# Nanobody mutations against a nuclear transport factor 2 family protein

The starting design is a 124-residue nanobody that sets all three CDR loops against a patch of helix, strand and loop on its target, a nuclear transport factor 2 family protein from the Bacteroidota/Chlorobiota group.

Target sequence: MQIDNLKIAQQYYEGWETSNKELLNVSPELKFTSPDGNFSGAKDFFDQCWQFSGVKFQNKIFLSGGENVCVKYNFPLPDGTAKPMVEWLTVKEGTITEIQVFYDKN

Starting design: QVQLQESGGGLVQAGGSLRLSCTVSGRSLRFSVLGWFRQAAGKGREFVAAMIAFLDKTYHTDSVKGRFTISKDSAKNTMYLQMNSLKPEDTAVYYCAHIRYSDDLPDEEMALNWGQGTQVTVSS

Modelled complex:
């Protein structure tokens, strides 16, 4: 089976949008970094972040190369506006091993 | 285990002000969606205000907009509700809640954890 890192990343976002953890192919040793904090391990990541499951990421654009997938999207807010974000995913052997999240806090 | 502790309620005359506090333990406030709800005697809990902490975005129900302000102190892991120009209809038990994210305004069914509540009484 040929591994497609773009498809792994696309399934990751689908998992969030459908509240289906099985589509989030993340390593048990996942490293997660963001402007507001870092998590080590998939358990910590899910404990902290799964509250956002069901969100619909707007206007996702994927760029992939090698082990890297970069995704930009707009994070929807209750007032009808959206916050632009970029995520950098590292995918090894079909498994996401690192996620770096970028957004302007101000 | 996420726990929420409210404080700052009391009796105040109409037109007065109060500040409520909600101290969070068991998770970082910065990775939380937190809200204030209130329950008047004989009624259900209704949404008052919420904060998406990591985006510094706040939302209020129409009846309190311009009078109530939600804020945070991340170092103390504490959320605040500043209540100004209080009216008798603001009388209620006020609850802090950790809530599941939605791109709609929160309702009580989205609460994951509740505080114990603090009474606010506004006299005529």
């Amino acid at each position: 089976m040929q591994i497609d890192n773009l498809k792994i990343a696309q399934q990751y976002y689908e998992g969030w949008e459908t509240s289906n953890k099985e589509l989030l192919n993340v390593s048990p040793e996942l490293k997660f970094t963001s402007p507001d904090g870092n998590f080590s391990g998939a358990k910590d990541f899910f404990d902290q972040c799964w509250q956002f499951s069901g969100v619909k990421f707007q206007n996702k654009i994927f760029l992939s190369g090698g082990e890297n997938v970069c995704v930009k999207y707009n994070f929807p807010l209750p007032d009808g506006t959206a916050k632009p974000m970029v995520e950098w995913l590292t995918v090894k052997e079909g498994t996401i091993t690192e996620i770096q999240v970028f957004y302007d806090k101000n | 285990q996420v726990q929420l502790q409210e404080s700052g309620g009391g009796l105040v005359q109409a037109g007065g002000s109060l500040r409520l506090s909600c101290t969070v333990s068991g998770r970082s406030l910065r990775f939380s969606v937190l809200g204030w709800f209130r329950q008047a005697a004989g009624k259900g809990r209704e949404f008052v205000a919420a904060m998406i902490a990591f985006l510094d975005k706040t939302y209020h129900t129409d009846s309190v907009k311009g009078r109530f302000t939600i804020s945070k102190d991340s170092a103390k892991n504490t959320m605040y509700l500043q209540m100004n120009s209080l009216k008798p209809e603001d009388t209620a038990v006020y609850y802090c809640a950790h809530i599941r994210y939605s791109d709609d305004l929160p309702d009580e069914e989205m609460a994951l954890n509740w505080g114990q509540g603090t009474q606010v009484t506004v006299s005529s």

Numbering is sequential along each chain, with no antibody scheme. CDR1 lies against target D36, F39, Q48 and Q51, CDR2 reaches target F75, K83 and Y103, and CDR3 meets target Q51, F52 and P76. Structures and effects on binding are all computed rather than measured, with each verdict resting on a prediction model's rating of the interface.

Each mutant is built on and compared with the working design, the best so far. Residues are the binder's unless marked as the target's.

## R30M, Y59D and D104S

R30 forms a salt bridge with target D36, close to the like charge of target K105. Y59 rests on target P78 and D79, and D104 grazes that proline.

The mutant is inferior by the score. M30 still touches target D36, but D59 and S104 make no steady contact. Losing the charge pair or the tyrosine's broad surface may be the cost.

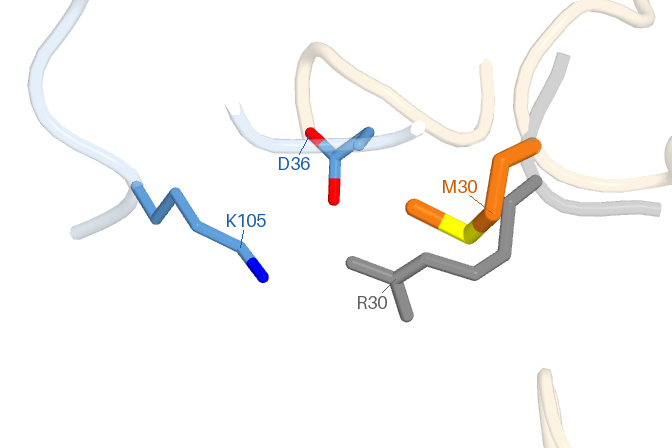
R30M beside target D36 and K105, with the old side chain gray, the new one orange and target residues blue. These views use one predicted model apiece and draw its polar contacts as dashes; the text follows the consensus of the predictions, so the two can differ.

## R30Y, F31L and Y101F

R30 pairs with target D36, and F31 covers target D36, G37 and F39. Y101 lies against target F52, V55 and F75 and hydrogen-bonds to the backbones of target Q51 and P76.

By the model, this mutant is far less likely to bind. It cannot be placed reliably on the target, so there are no contacts to explain the drop.

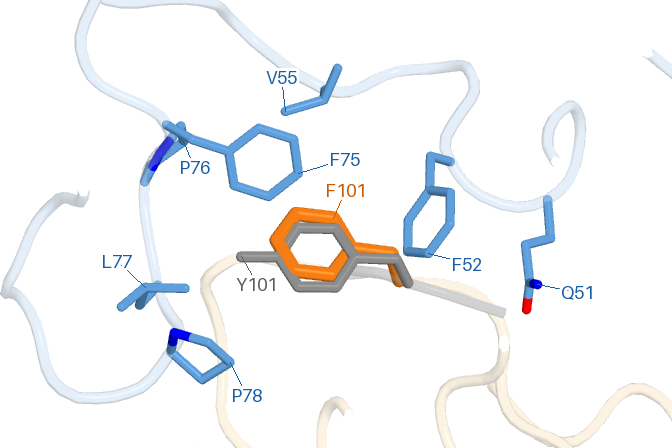
Y101F among target Q51, F52, V55, F75 and P76.

## F54N, Y101F and L105G

F54, in CDR2, touches target D36, F52, F75 and Y103. In CDR3, Y101 bonds to the backbone of target P76, and L105 brushes target P78.

The score rates the result inferior. N54 keeps target D36 and gains a backbone bond to target Y103, but gives up the aromatic packing. F101 stays in place without the hydroxyl bond to target P76, and G105 makes little contact. Either loss could contribute.

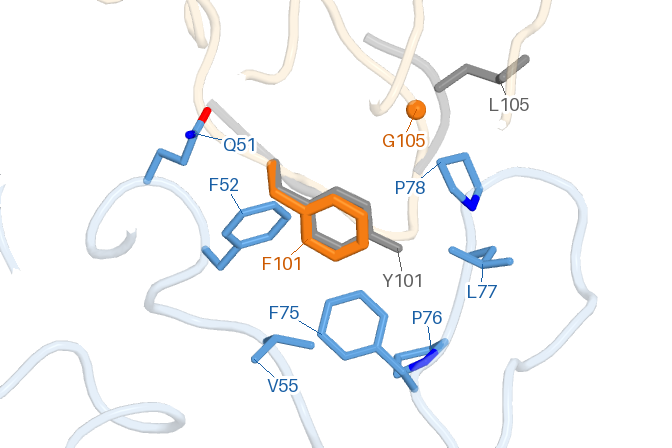
Y101F and L105G near target F52, F75, P76 and P78.

## R100K and D104V

Both CDR3 residues make only glancing contact, R100 with target Q51 and S53, and D104 with target P78.

The model finds this mutant more likely to bind, and it becomes the working design. K100 hydrogen-bonds to the backbone of target S53. V104 stays peripheral, L105 settles onto target P78, and K57 leaves target L77. Lysine may fit the backbone better, or valine may help seat the loop; the two effects are not separated.

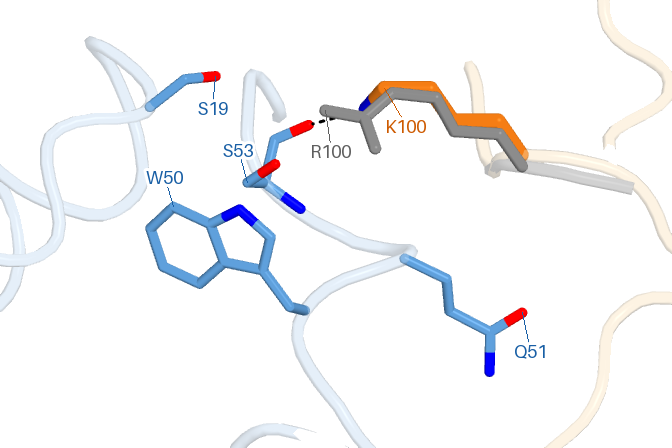
R100K with target S19, W50, Q51 and S53.

## D56T and Y59S

In CDR2, D56 forms a salt bridge with target K105, while Y59 lies on target P78 and D79.

This pair is inferior by the score. T56 hardly reaches the lysine, and S59 has no steady partner. K57 regains target L77, but L105 leaves target P78. Small neutral side chains probably replace neither the charge nor the ring.

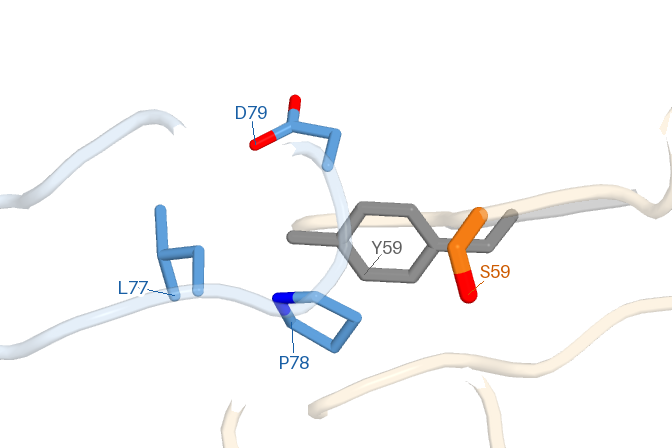
Y59S next to target L77, P78 and D79.

## R27H and L55R

R27, in CDR1, hydrogen-bonds to the backbone of target D47 and Q48. L55, in CDR2, nestles among target F75, K83, M85 and Y103.

Binding is less likely, by the model. H27 only skims the helix, and H98 loses its bond to target Q51. R55 keeps just target K83, which suggests a penalty for bringing like charges together where leucine made hydrophobic contact.

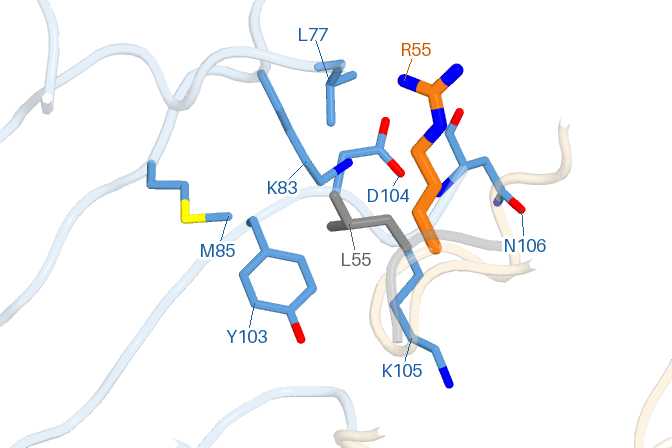
L55R near target K83, M85 and Y103.

## F31W, Y101L and D103T

F31 covers target D36, G37 and F39. Y101 bonds to target Q51 and P76, and D103 leans on the same proline.

The mutant comes out inferior by the score. W31 extends to target Q48 and C49, and T103 keeps the proline contact. L101 retains hydrophobic packing without the tyrosine's hydrogen bonds, and K100 loses target S53. D56 also ends up near the like charge of target D36, so a shifted fit may outweigh the added surface.

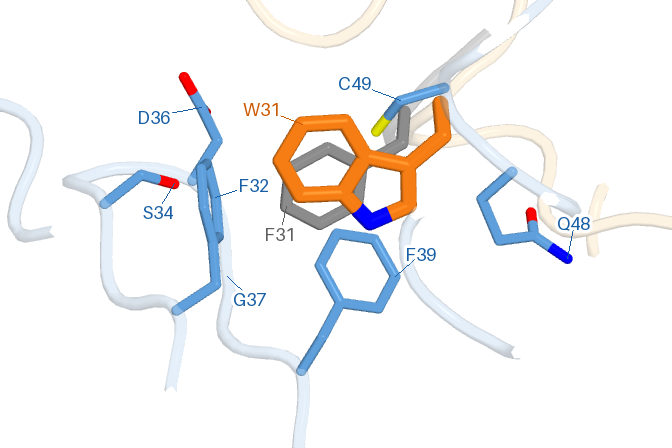
F31W among target D36, G37, F39, Q48 and C49.

## R27W and Y101R

R27 holds the backbone of target D47 and Q48, and Y101 occupies the patch formed by target F52, V55 and F75.

The model makes this mutant far less likely to bind. W27 lies on target Q48 without the hydrogen bonds. R101 leaves the patch and just brushes target Q51, S53 and G54, probably because a charge is poorly suited to that hydrophobic surface.

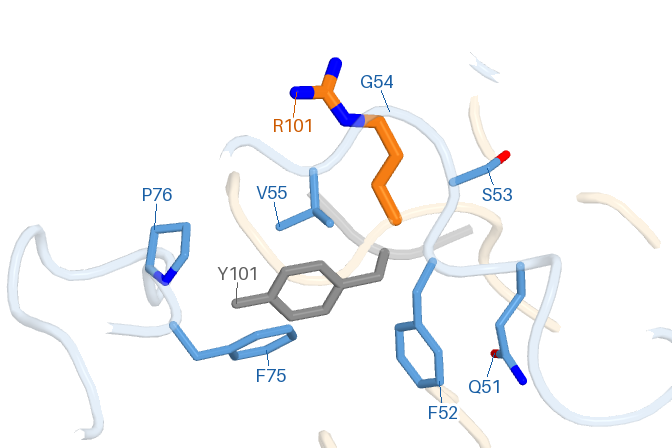
Y101R with target Q51, F52, S53, G54, V55 and F75.

## I52Q and V104I

I52, in CDR2, rests against target P78, which V104 touches lightly from CDR3.

The score is about level, and the mutations are not kept. Q52 and I104 both graze the proline. R30 and L55 gain bonds to target N38 and D36, while R27 and H98 lose bonds to target Q48 and Q51. These changes may cancel.

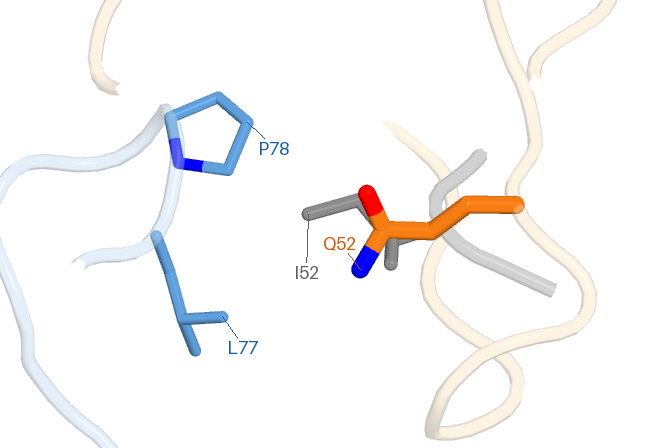
I52Q beside target L77 and P78.

## F31I and Y101I

F31 covers target D36, G37 and F39, and Y101 covers target F52, V55 and F75. Both bond to target Q51 through their backbones.

By the model, binding is about as likely as before, and the working design stays. I31 touches target D36, F39 and Q48, and I101 touches target F75 and P78. Their hydrogen bonds are gone, but S28 gains one to target Q48. Branched hydrophobic residues can apparently stand in for the rings, at least together.

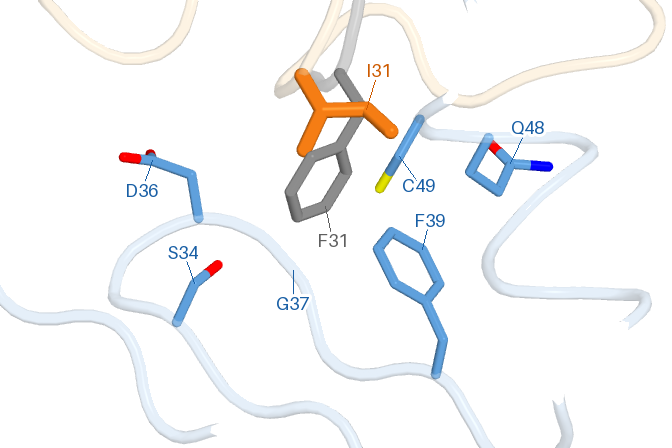
F31I among target D36, G37, F39 and Q48.

## F54Y and K100M

F54 sits against target D36, F52 and Y103, and K100 bonds to the backbone of target S53.

The result is far inferior by the score, and the model settles on no dependable arrangement. Methionine cannot supply lysine's side-chain bond, and the added hydroxyl may crowd position 54, but neither idea can be checked against contacts.

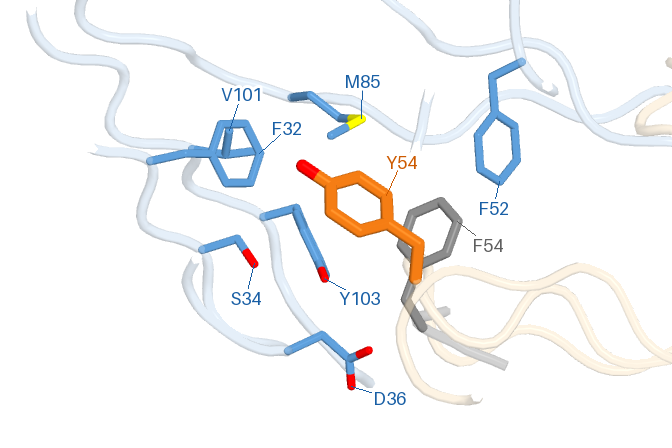
F54Y near target D36, F52, M85 and Y103.

## R27W and R30G

Both CDR1 arginines bond to backbone, R27 at target D47 and Q48 and R30 at target D36.

The model judges the mutant less likely to bind. W27 and G30 keep only faint contact, and L55 loses target M85. Removing the long hydrogen-bond donors plausibly loosens CDR1.

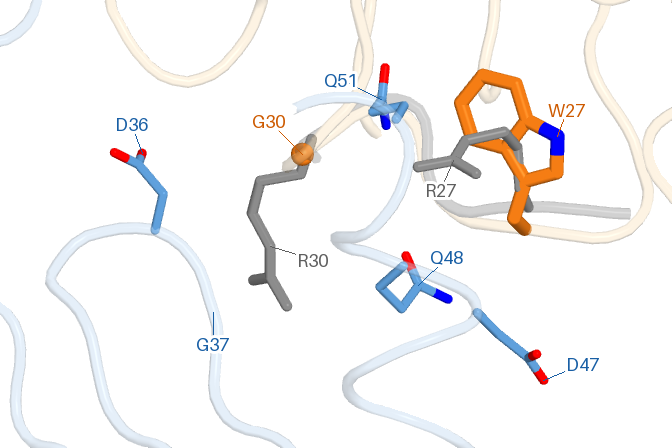
R27W and R30G with target D36, D47 and Q48.

## F54N and D103L

F54 contacts target D36, F52 and Y103, while D103, in CDR3, meets only target P76.

Superior by the score, this mutant becomes the working design. N54 keeps only target D36, but L103 spreads over target V55, P76 and L77. Leucine suits that nonpolar surface and is the likelier source of the gain, though it is not tested alone.

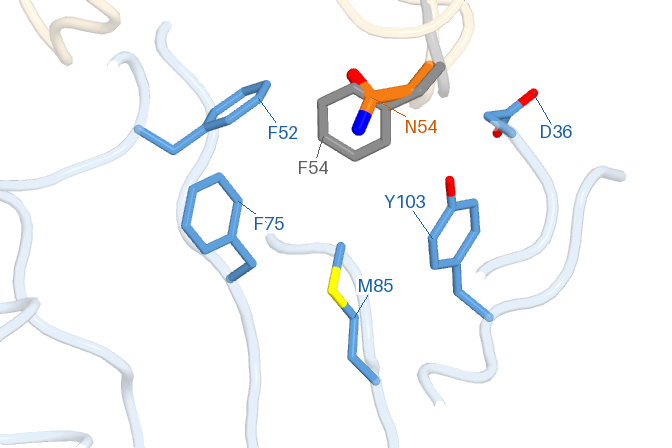
F54N among target D36, F52, F75, M85 and Y103.

## S32A, N54F and E108P

S32, in CDR1, grazes target Q51, N54 touches target D36, and E108, in CDR3, has no steady partner.

The predicted chance of binding is essentially unchanged, so nothing is carried forward. F54 adds target F52, M85 and Y103, while A32 and P108 add nothing. F31 loses target Q48 and F52, which may offset the restored ring.

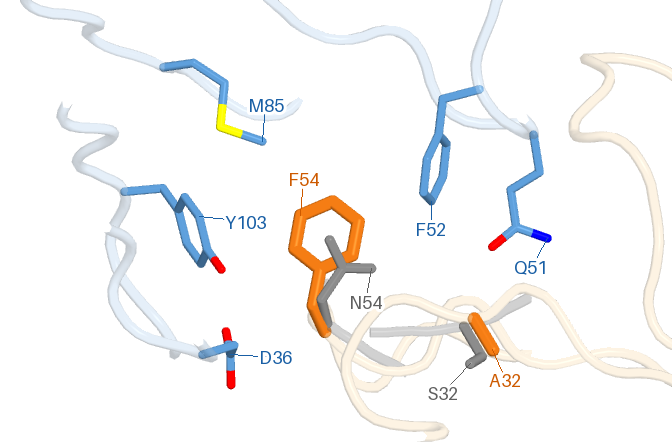
N54F and S32A near target D36, Q51, F52, M85 and Y103.

## F31S, D56N and Y101W

F31 now touches target D36, F39, Q48, C49 and F52. D56 pairs with target K105, and Y101 lies on target F52, V55, F75 and P78.

This mutant is far less likely to bind, by the model, and it docks differently. S31 ends up by target P78 and D79, N56 has no steady contact, and W101 meets target F75, L77, P78, K83 and Y103. Shrinking one hydrophobic anchor while enlarging another may undo the original fit.

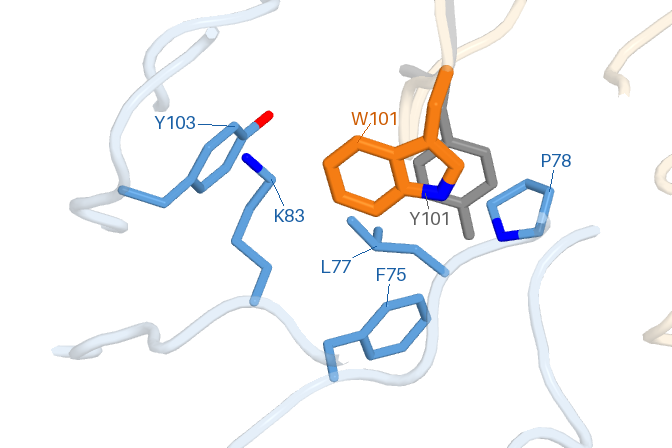
Y101W, with the old binder laid onto the new pose, beside target F75, L77, P78, K83 and Y103.

## R30K, N54F and P106S

R30 bonds to the backbone of target P35 and forms a salt bridge with target D36, which N54 also touches. P106, in CDR3, makes no steady contact.

The mutant is superior by the score and is kept. K30 bonds to the backbone of target D36, F54 regains target F52, M85 and Y103, and S28 gains a backbone bond to target Q48. S106 stays off the target. Since N54F also appears in a level mutant, K30 or an indirect effect of S106 may contribute.

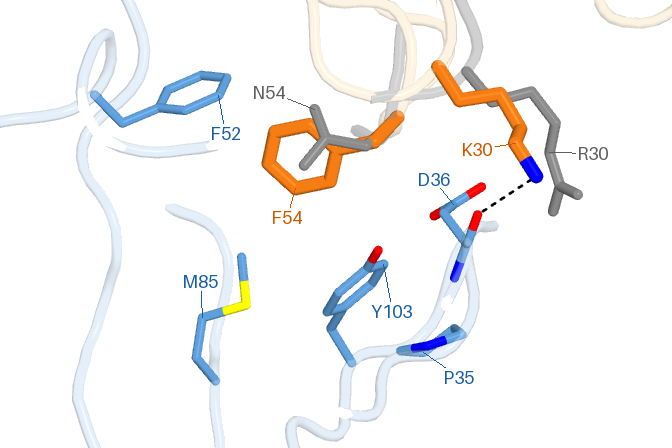
N54F and R30K with target P35, D36, F52, M85 and Y103.

## R30K, R100K, D103L, D104V and P106S together

The best design overall carries these five mutations, with position 54 back at phenylalanine. By the model it is far more likely to bind than the starting design, and its interface is predicted with confidence.

Final design: QVQLQESGGGLVQAGGSLRLSCTVSGRSLKFSVLGWFRQAAGKGREFVAAMIAFLDKTYHTDSVKGRFTISKDSAKNTMYLQMNSLKPEDTAVYYCAHIKYSLVLSDEEMALNWGQGTQVTVSS

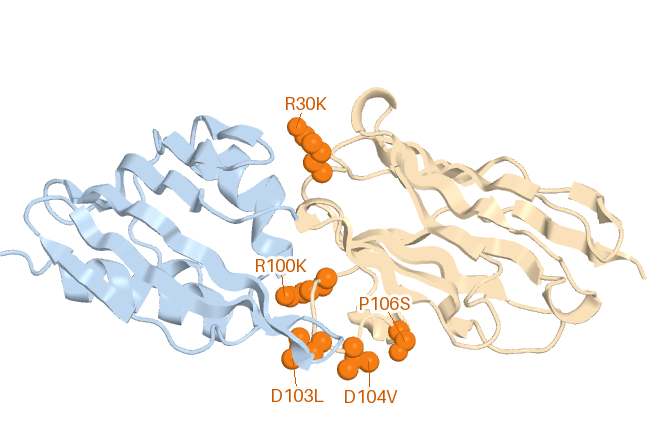
The whole final complex, with the target pale blue, the binder pale orange and side chains that differ from the start as orange spheres.

## What this target wants

Every mutant combines mutations, so preferences at single positions are inferences. The predictions favor a hydrophobic center: F31 over target G37 and F39, Y101 on target F52, V55 and F75, and L103 on target P76 and L77. L55 against target K83 and Y103, and Y59 against target P78, extend that surface. Isoleucines at 31 and 101 are tolerated as a pair, and position 54 can take phenylalanine or asparagine, depending on context.

Around this center, the predictions favor long basic side chains that reach target backbone: arginine at 27 and lysine at 30 and 100. They also favor keeping D56, which can pair with target K105.

Changes to avoid, since they appear only in lower-rated mutants, include arginine at 55 or 101, serine at 31, tryptophan at 31 or 101, small residues at 59, and loss of the charge at 27, 30, 56 or 100.